The binder covers a largely helical patch on its target, a copper chaperone from Acidobacteriota. Small and branched hydrophobic side chains make up much of this surface, with arginines, an asparagine and a glutamate among them.

The target sequence: MMPLDVLFGYAEHPTERCMLAINNLSEVYGIRAVRVDESARQVRVEFDATRLTRVIVQQLLRRTGLDITGEISLIPPQPAPKTDTQPEQPAVR

The starting binder, a nanobody of 115 residues: QLQLVESGGGLVQAGGSMRLSCAASRNIVDYDVGWHRQAPGKQRELVAKIWLGLTDYADSVKGRFTISRDNTKNTVYLQMNSLKVEDTAVYYCAATDIYGGPPYWGQGTQVTVSS

Every structure and outcome here is a computer prediction, and none is measured in an assay. Residues are numbered sequentially along each chain, not by an antibody scheme, and CDR1, CDR2 and CDR3 are the nanobody's binding loops. Each trial mutates the incumbent, the best binder design so far.

## Trial 1: p.Asp32Ile

In CDR1, Asp32 forms a salt bridge with target Arg63. Is predicted binding weaker or stronger with p.Asp32Ile?

Weaker, so the starting design stays. The variant has no reliable placement on the target, probably because isoleucine offers the arginine no opposite charge.

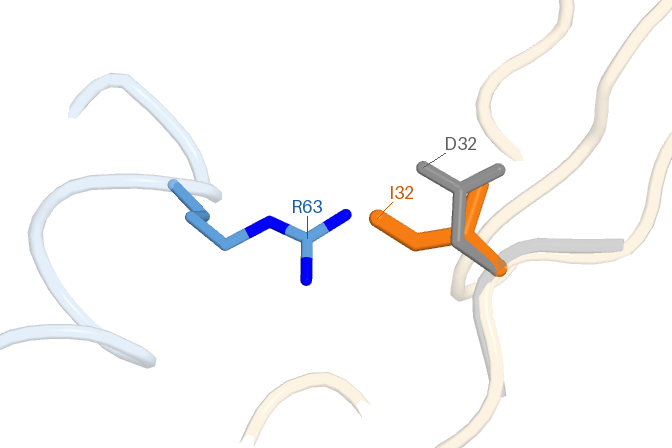
The p.Asp32Ile variant is laid onto the earlier design's pose near target Arg63, with the old side chain gray, the new one orange and the target blue. Only one of the repeated predictions is pictured each time, with dashes for its possible hydrogen bonds; some don't hold up in repeat predictions, and the text doesn't count them.

## Trial 2: p.Ile98Val, p.Gly101Pro and p.Pro102Glu

In CDR3, Ile98 rests against target Ile56 and Leu60, while binder Gly101 and Pro102 make no lasting contact. Does modelled binding go up, go down or stay flat after these three mutations?

It stays about flat, and none is kept. Binder Val98 retains target Leu60 but loses Ile56, and the other two positions still make no lasting contact. Framework Asn71 loses its hydrogen bond to target Glu27. The individual effects could be small or could cancel.

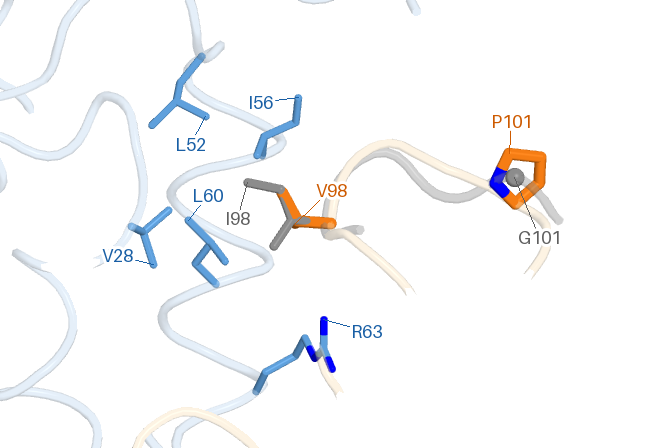
Mutations p.Ile98Val and p.Gly101Pro appear with target Val28, Leu52, Ile56, Leu60 and Arg63.

## Trial 3: p.Val29Ala

Val29 in CDR1 lies against target Glu27. Does p.Val29Ala hurt or help predicted binding?

It helps, and this variant becomes the incumbent. Alanine touches the same glutamate, so the contacts do not explain the gain. Perhaps a smaller, unbranched side chain lets the loop settle more comfortably.

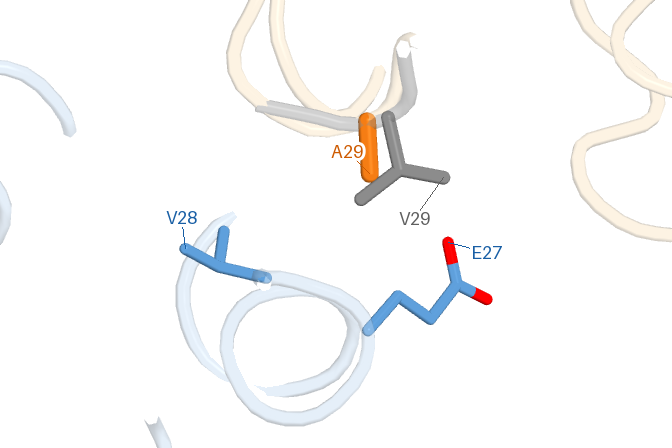
Mutation p.Val29Ala is shown beside target Glu27 and Val28.

## Trial 4: p.Asp30Tyr

Next along CDR1, Asp30 contacts target Val28. True or false: the p.Asp30Tyr variant is expected to outperform the incumbent?

False: it is expected to bind far worse and is dropped. No convincing complex emerges, which suggests there is too little room for an aromatic ring.

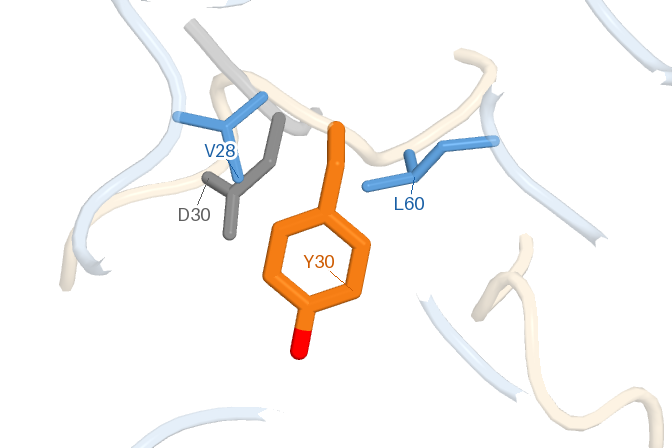
Mutation p.Asp30Tyr is drawn with target Val28 and Leu60.

## Trial 5: p.Leu54Asp

Leu54 in CDR2 sits against target Arg17 and Ala21. Does the p.Leu54Asp variant retain less predicted affinity than the incumbent?

Yes, far less, so leucine stays. The binder's placement becomes uncertain. Aspartate might seem a natural partner for arginine, but this spot probably needs nonpolar cover for the alanine and the arginine's hydrocarbon stem.

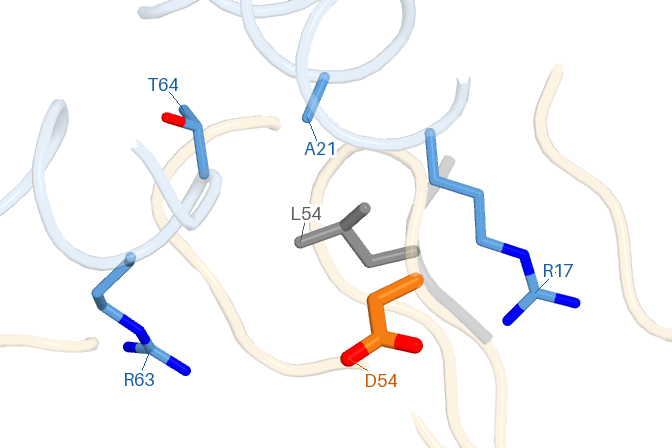
Mutation p.Leu54Asp appears among target Arg17, Ala21, Arg63 and Thr64.

## Trial 6: p.Leu52Tyr

Binder Leu52 in CDR2 nestles among target Ala21, Asn24, Leu25 and Val28, and its backbone hydrogen-bonds to that asparagine. Would swapping the incumbent for the p.Leu52Tyr variant improve computed binding?

No, it would be a large setback, and the incumbent stands. The variant finds no dependable binding position. A long, rigid tyrosine likely fits poorly in a hollow that accommodates leucine.

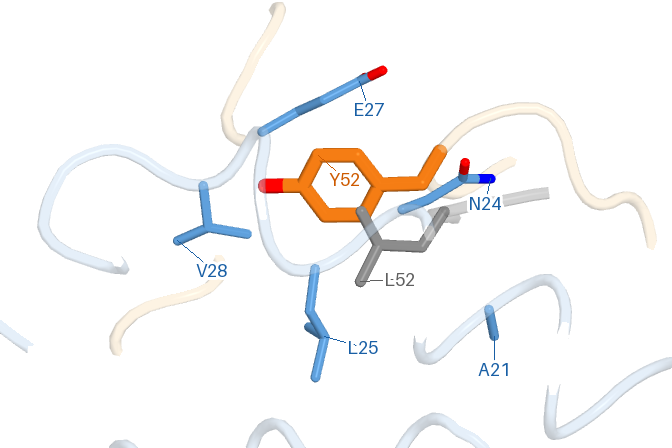
Mutation p.Leu52Tyr is shown with target Ala21, Asn24, Leu25, Glu27 and Val28.

## Trial 7: p.Asp32Phe

Binder Asp32 still pairs with target Arg63. Is the binder predicted to be weaker or stronger with p.Asp32Phe?

Much weaker, so aspartate remains. The complex cannot be modelled with confidence. A ring can in principle stack on arginine, but two hydrophobic replacements have now lost ground, which points to the value of the salt bridge.

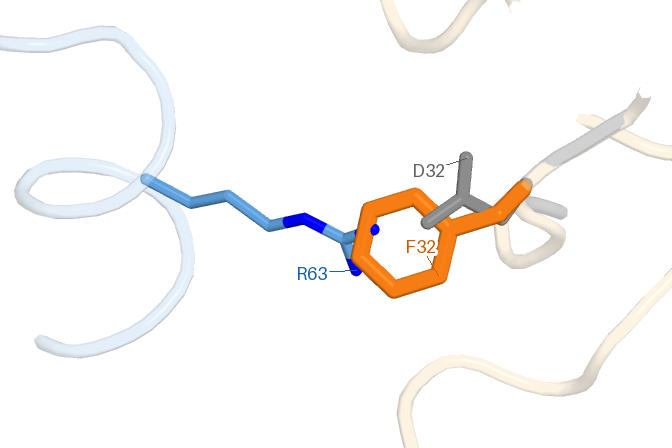
The p.Asp32Phe variant is laid onto the earlier design's pose beside target Arg63.

## Trial 8: p.Asp30Gly, p.Tyr31Trp and p.Thr96Ile

Binder Asp30 leans on target Val28, while Tyr31 in CDR1 and Thr96 in CDR3 have no consistent contact. Is predicted binding up, down or flat after all three mutations?

Up, and all three enter the incumbent. Binder Gly30 only grazes target Val28, and binder Trp31 and Ile96 make no consistent contact. In CDR2, Leu54 gains target Leu20, binder Leu52 loses target Val28, and binder Thr55 loses a backbone hydrogen bond to target Arg17. The loops may be settling differently, but this trial cannot credit any one mutation.

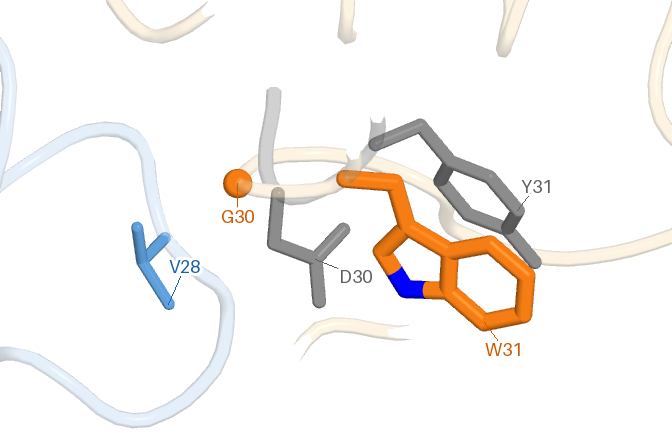
Mutations p.Asp30Gly and p.Tyr31Trp are drawn with target Val28.

## Trial 9: p.Thr55Trp

Thr55 in CDR2 now just brushes target Arg17. Does p.Thr55Trp hurt or help modelled binding?

It helps and is carried forward. Tryptophan hardly touches the arginine either, so its own contacts do not explain the result. Elsewhere, binder Ala29 gains target Val28, and framework Arg69 gains a hydrogen bond to target Asn24, so the benefit may be indirect.

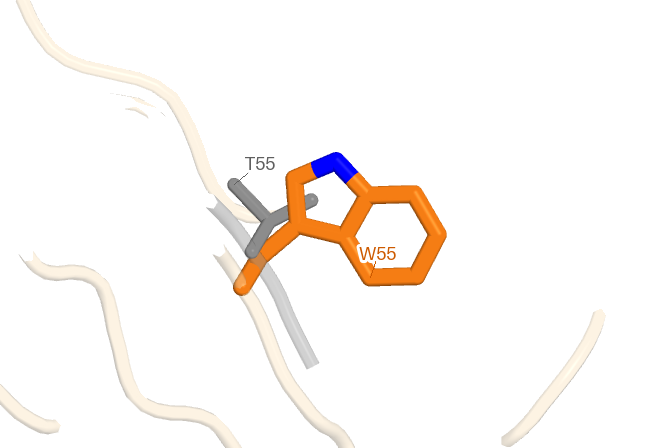
Mutation p.Thr55Trp is shown with no target residue near enough to draw.

## Trial 10: p.Tyr99Ser

Tyr99 in CDR3 lies against target Ile56. True or false: the p.Tyr99Ser variant is predicted to bind better than the incumbent?

False: it is predicted to bind worse and is set aside. Serine scarcely reaches the isoleucine. Binder Ile98 gains target Val28, but binder Ala29 loses target Glu27 and Val28, and framework Arg69 loses its hydrogen bond to target Asn24. The tyrosine may help hold the whole nanobody in position.

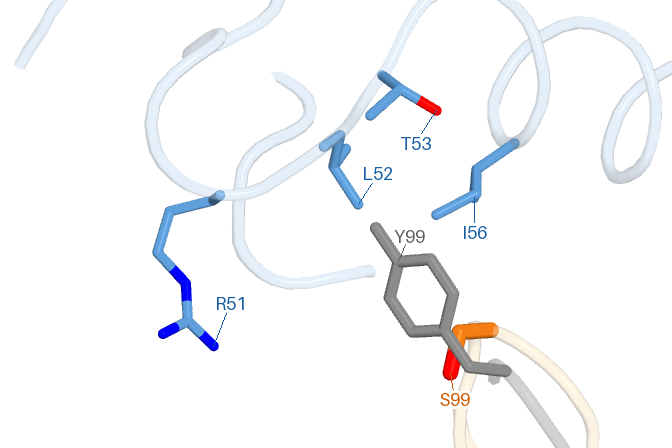
Mutation p.Tyr99Ser appears with target Arg51, Leu52, Thr53 and Ile56.

## Trial 11: p.Ala29Thr

Binder Ala29 touches target Glu27 and Val28. Does the p.Ala29Thr variant retain less computed affinity than the incumbent?

Yes, it retains less, and alanine stays. Threonine keeps both contacts, so they offer no explanation. Like valine, however, it branches right beside the backbone, a shape this position may accommodate less well.

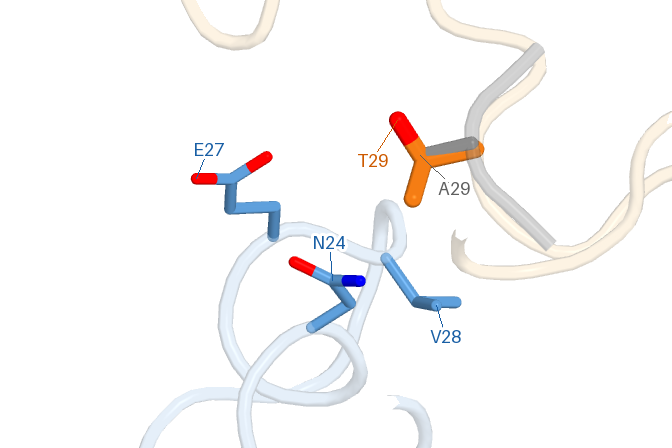
Mutation p.Ala29Thr is shown near target Asn24, Glu27 and Val28.

## Trial 12: p.Leu52Tyr

In the present incumbent, binder Leu52 contacts target Ala21, Asn24 and Leu25 and keeps its backbone hydrogen bond to the asparagine. Would adopting p.Leu52Tyr in this setting improve predicted binding?

No, it is again a large setback and is not adopted. Once more no trustworthy complex forms. The same result in two backgrounds suggests a local mismatch of shape or polarity.

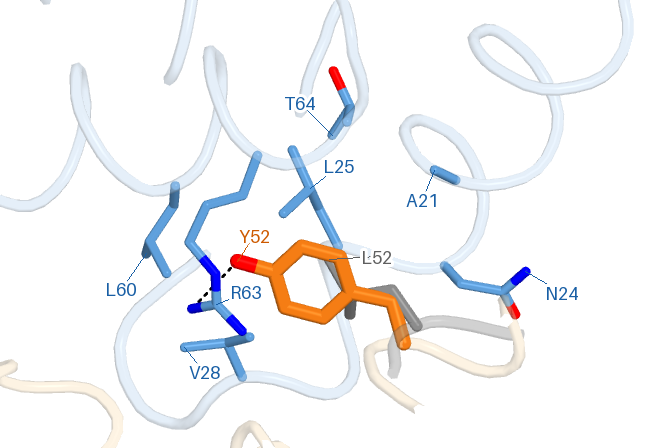
Mutation p.Leu52Tyr is drawn among target Ala21, Asn24, Leu25, Val28, Leu60, Arg63 and Thr64.

## Trial 13: p.Ile98Val

Binder Ile98 spans target Ile56 and Leu60. Is modelled binding weaker or stronger with p.Ile98Val alone?

Weaker, so isoleucine is retained. Valine trades both partners for target Val28. Binder Tyr99 gains target Leu52, but binder Asn27 loses target Tyr29, binder Ala29 loses target Val28, and framework Arg69 no longer hydrogen-bonds to target Asn24. Isoleucine's extra carbon probably supplies useful reach. The tie in trial 2 may reflect the accompanying mutations or the earlier background.

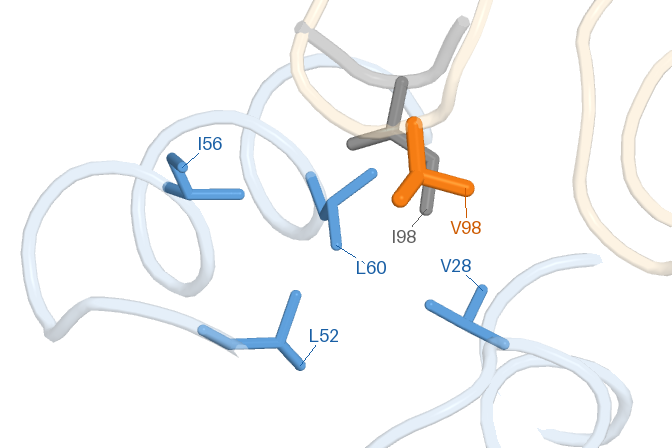
Mutation p.Ile98Val appears beside target Val28, Leu52, Ile56 and Leu60.

## Trial 14: p.Gly53Glu

Gly53 in CDR2 makes only glancing contact with target Leu20 and Asn24. Is expected binding up, down or flat after p.Gly53Glu?

Far down, and glycine stays. Glutamate presses against both residues, while binder Trp51 gains target Leu60 and binder Leu54 gains target Thr64. Yet binder Leu52 loses its backbone hydrogen bond to target Asn24, binder Asn27 loses target Tyr29, and binder Ile98 loses target Ile56. The new side chain likely wedges CDR2 out of position and puts a charge against a leucine.

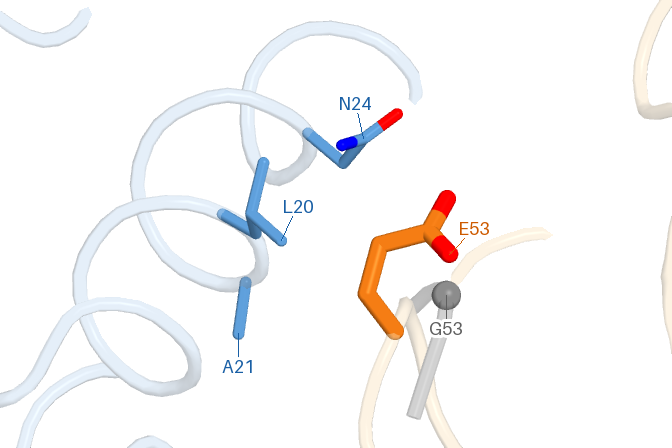
Mutation p.Gly53Glu is shown with target Leu20, Ala21 and Asn24.

## Trial 15: p.Gly30Leu

Binder Gly30 lightly touches target Val28. Does p.Gly30Leu hurt or help predicted binding?

It hurts badly and is discarded. The nanobody has no clear placement. Leucine would seem a good neighbor for valine, but as with tyrosine here, its bulk is the likely obstacle.

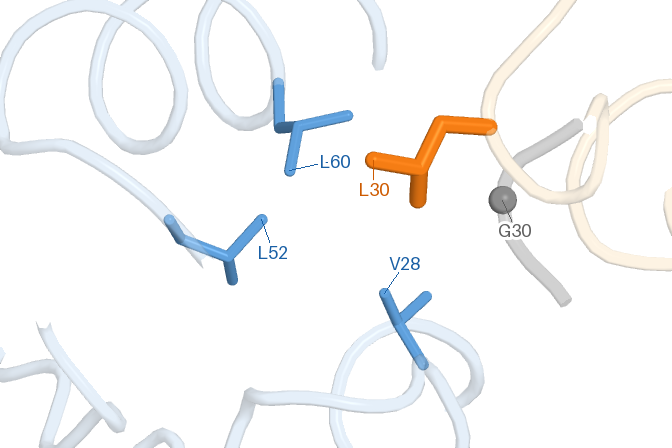
Mutation p.Gly30Leu is drawn near target Val28, Leu52 and Leu60.

## Trial 16: p.Gly30Asp

The same glycine, at the edge of target Val28, now reverts to the starting residue. True or false: the p.Gly30Asp variant is expected to outperform the incumbent?

False: its expected binding falls far short, and glycine is kept. Aspartate contacts target Val28 and hydrogen-bonds to the backbone of target Tyr29. Binder Trp51 gains target Leu60, binder Leu54 gains target Thr64, and the backbone of binder Trp55 hydrogen-bonds to target Arg17. However, binder Asn27 loses target Tyr29, and binder Ala29 loses target Glu27 and Val28.

Glycine probably lets its CDR1 neighbors lie close to the target. This reversal isolates its value in the incumbent and suggests that it contributes to the gain in trial 8.

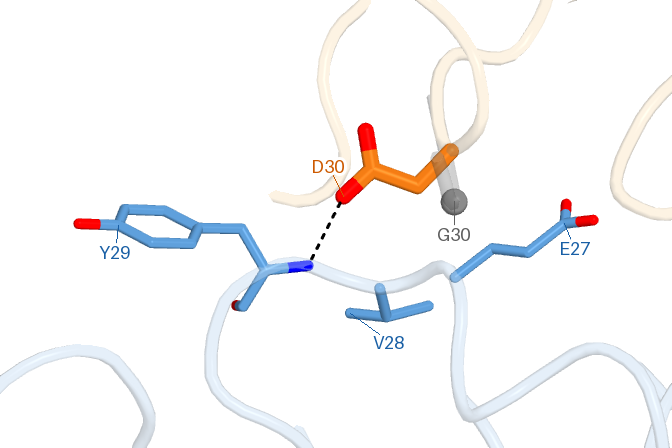
Mutation p.Gly30Asp appears with target Glu27, Val28 and Tyr29.

## Trial 17: p.Leu52Glu, p.Trp55Glu and p.Ile98Pro

Binder Leu52 sits among target Ala21, Asn24 and Leu25, binder Trp55 skims target Arg17, and binder Ile98 covers target Ile56 and Leu60. Does the triple variant retain less predicted affinity than the incumbent?

Yes, far less, and none of the mutations is kept. No credible bound arrangement emerges. Charge in a hydrophobic hollow, loss of the tryptophan or a proline constraining CDR3 could each contribute, and their effects cannot be separated.

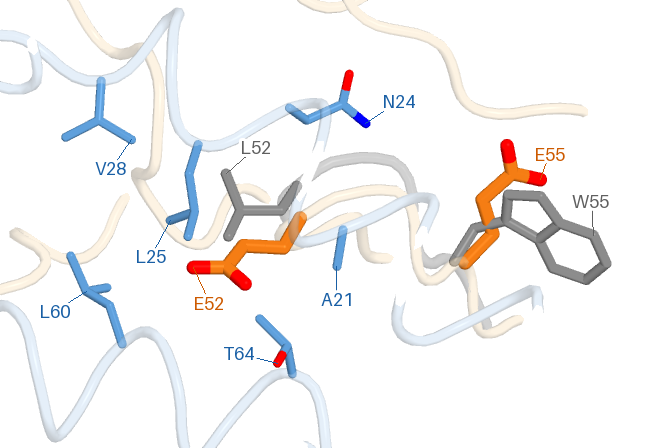
Mutations p.Leu52Glu and p.Trp55Glu are laid onto the earlier design's pose with target Ala21, Asn24, Leu25, Val28, Leu60 and Thr64.

## Trial 18: p.Tyr99Leu

Binder Tyr99 rests on target Ile56. Would replacing the incumbent with the p.Tyr99Leu variant improve modelled binding?

No, it would be a large setback, so tyrosine stays. Leucine keeps the local contact, but as with serine, binder Ala29 loses target Glu27 and Val28, and framework Arg69 loses its hydrogen bond to target Asn24. Hydrophobic contact alone seems insufficient, and tyrosine's shape may help orient the binder.

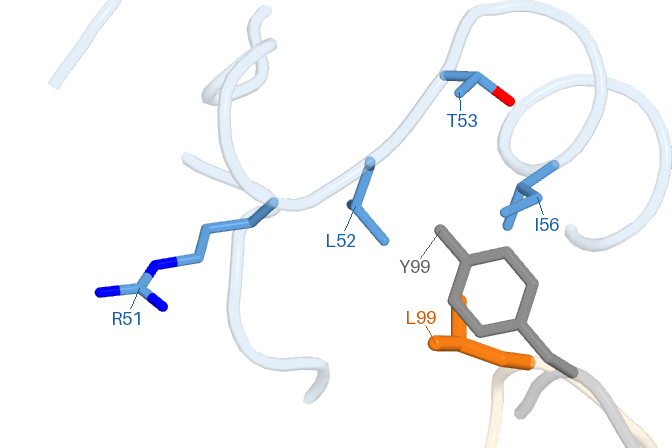
Mutation p.Tyr99Leu is shown beside target Arg51, Leu52, Thr53 and Ile56.

## What the predictions favor

The best design overall comes from trial 9 and carries p.Val29Ala, p.Asp30Gly, p.Tyr31Trp, p.Thr55Trp and p.Thr96Ile. Its predicted binding is far better than the starting design's, although confidence in the modelled interface is only moderate.

Its sequence: QLQLVESGGGLVQAGGSMRLSCAASRNIAGWDVGWHRQAPGKQRELVAKIWLGLWDYADSVKGRFTISRDNTKNTVYLQMNSLKVEDTAVYYCAAIDIYGGPPYWGQGTQVTVSS

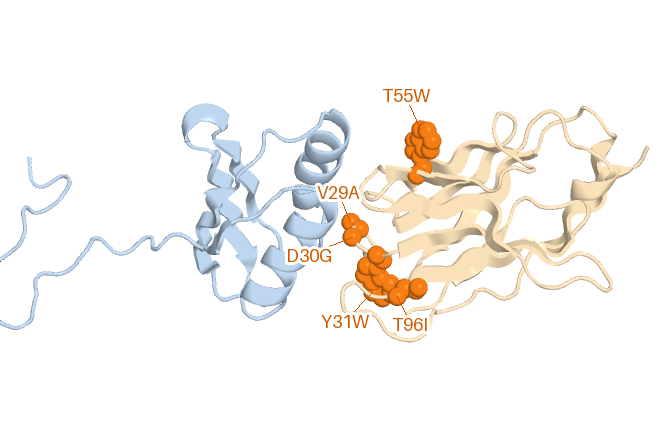
The whole final complex shows the target in pale blue, the binder in pale orange and the side chains that differ from the start as orange spheres.

The predictions favor a binder with well-fitted hydrophobic side chains. Binder Leu52 and Leu54 cover the helical surface around target Ala21, binder Ile98 reaches target Ile56 and Leu60, and binder Tyr99 joins it on that isoleucine. Binder Trp55 is also favored despite little direct contact, while the separate worth of binder Trp31 and Ile96 is unknown.

Among polar contacts, the predictions favor keeping binder Asp32 opposite target Arg63. The modelled interface also has framework Arg69 hydrogen-bonding to target Asn24 and forming a salt bridge with target Glu27, binder Asn27 and Asn71 hydrogen-bonding to that glutamate residue, and binder Trp51 lying against target Arg63 and Thr64. No trial mutates these four binder positions.

Where the loops pass close to the target, the predictions favor small residues: alanine at binder position 29 and glycine at 30 and 53. They disfavor adding bulk or charge at those spots, putting tyrosine at 52 or aspartate at 54, making 32 hydrophobic, and shortening the side chain at 99 or, as a lone mutation, at 98.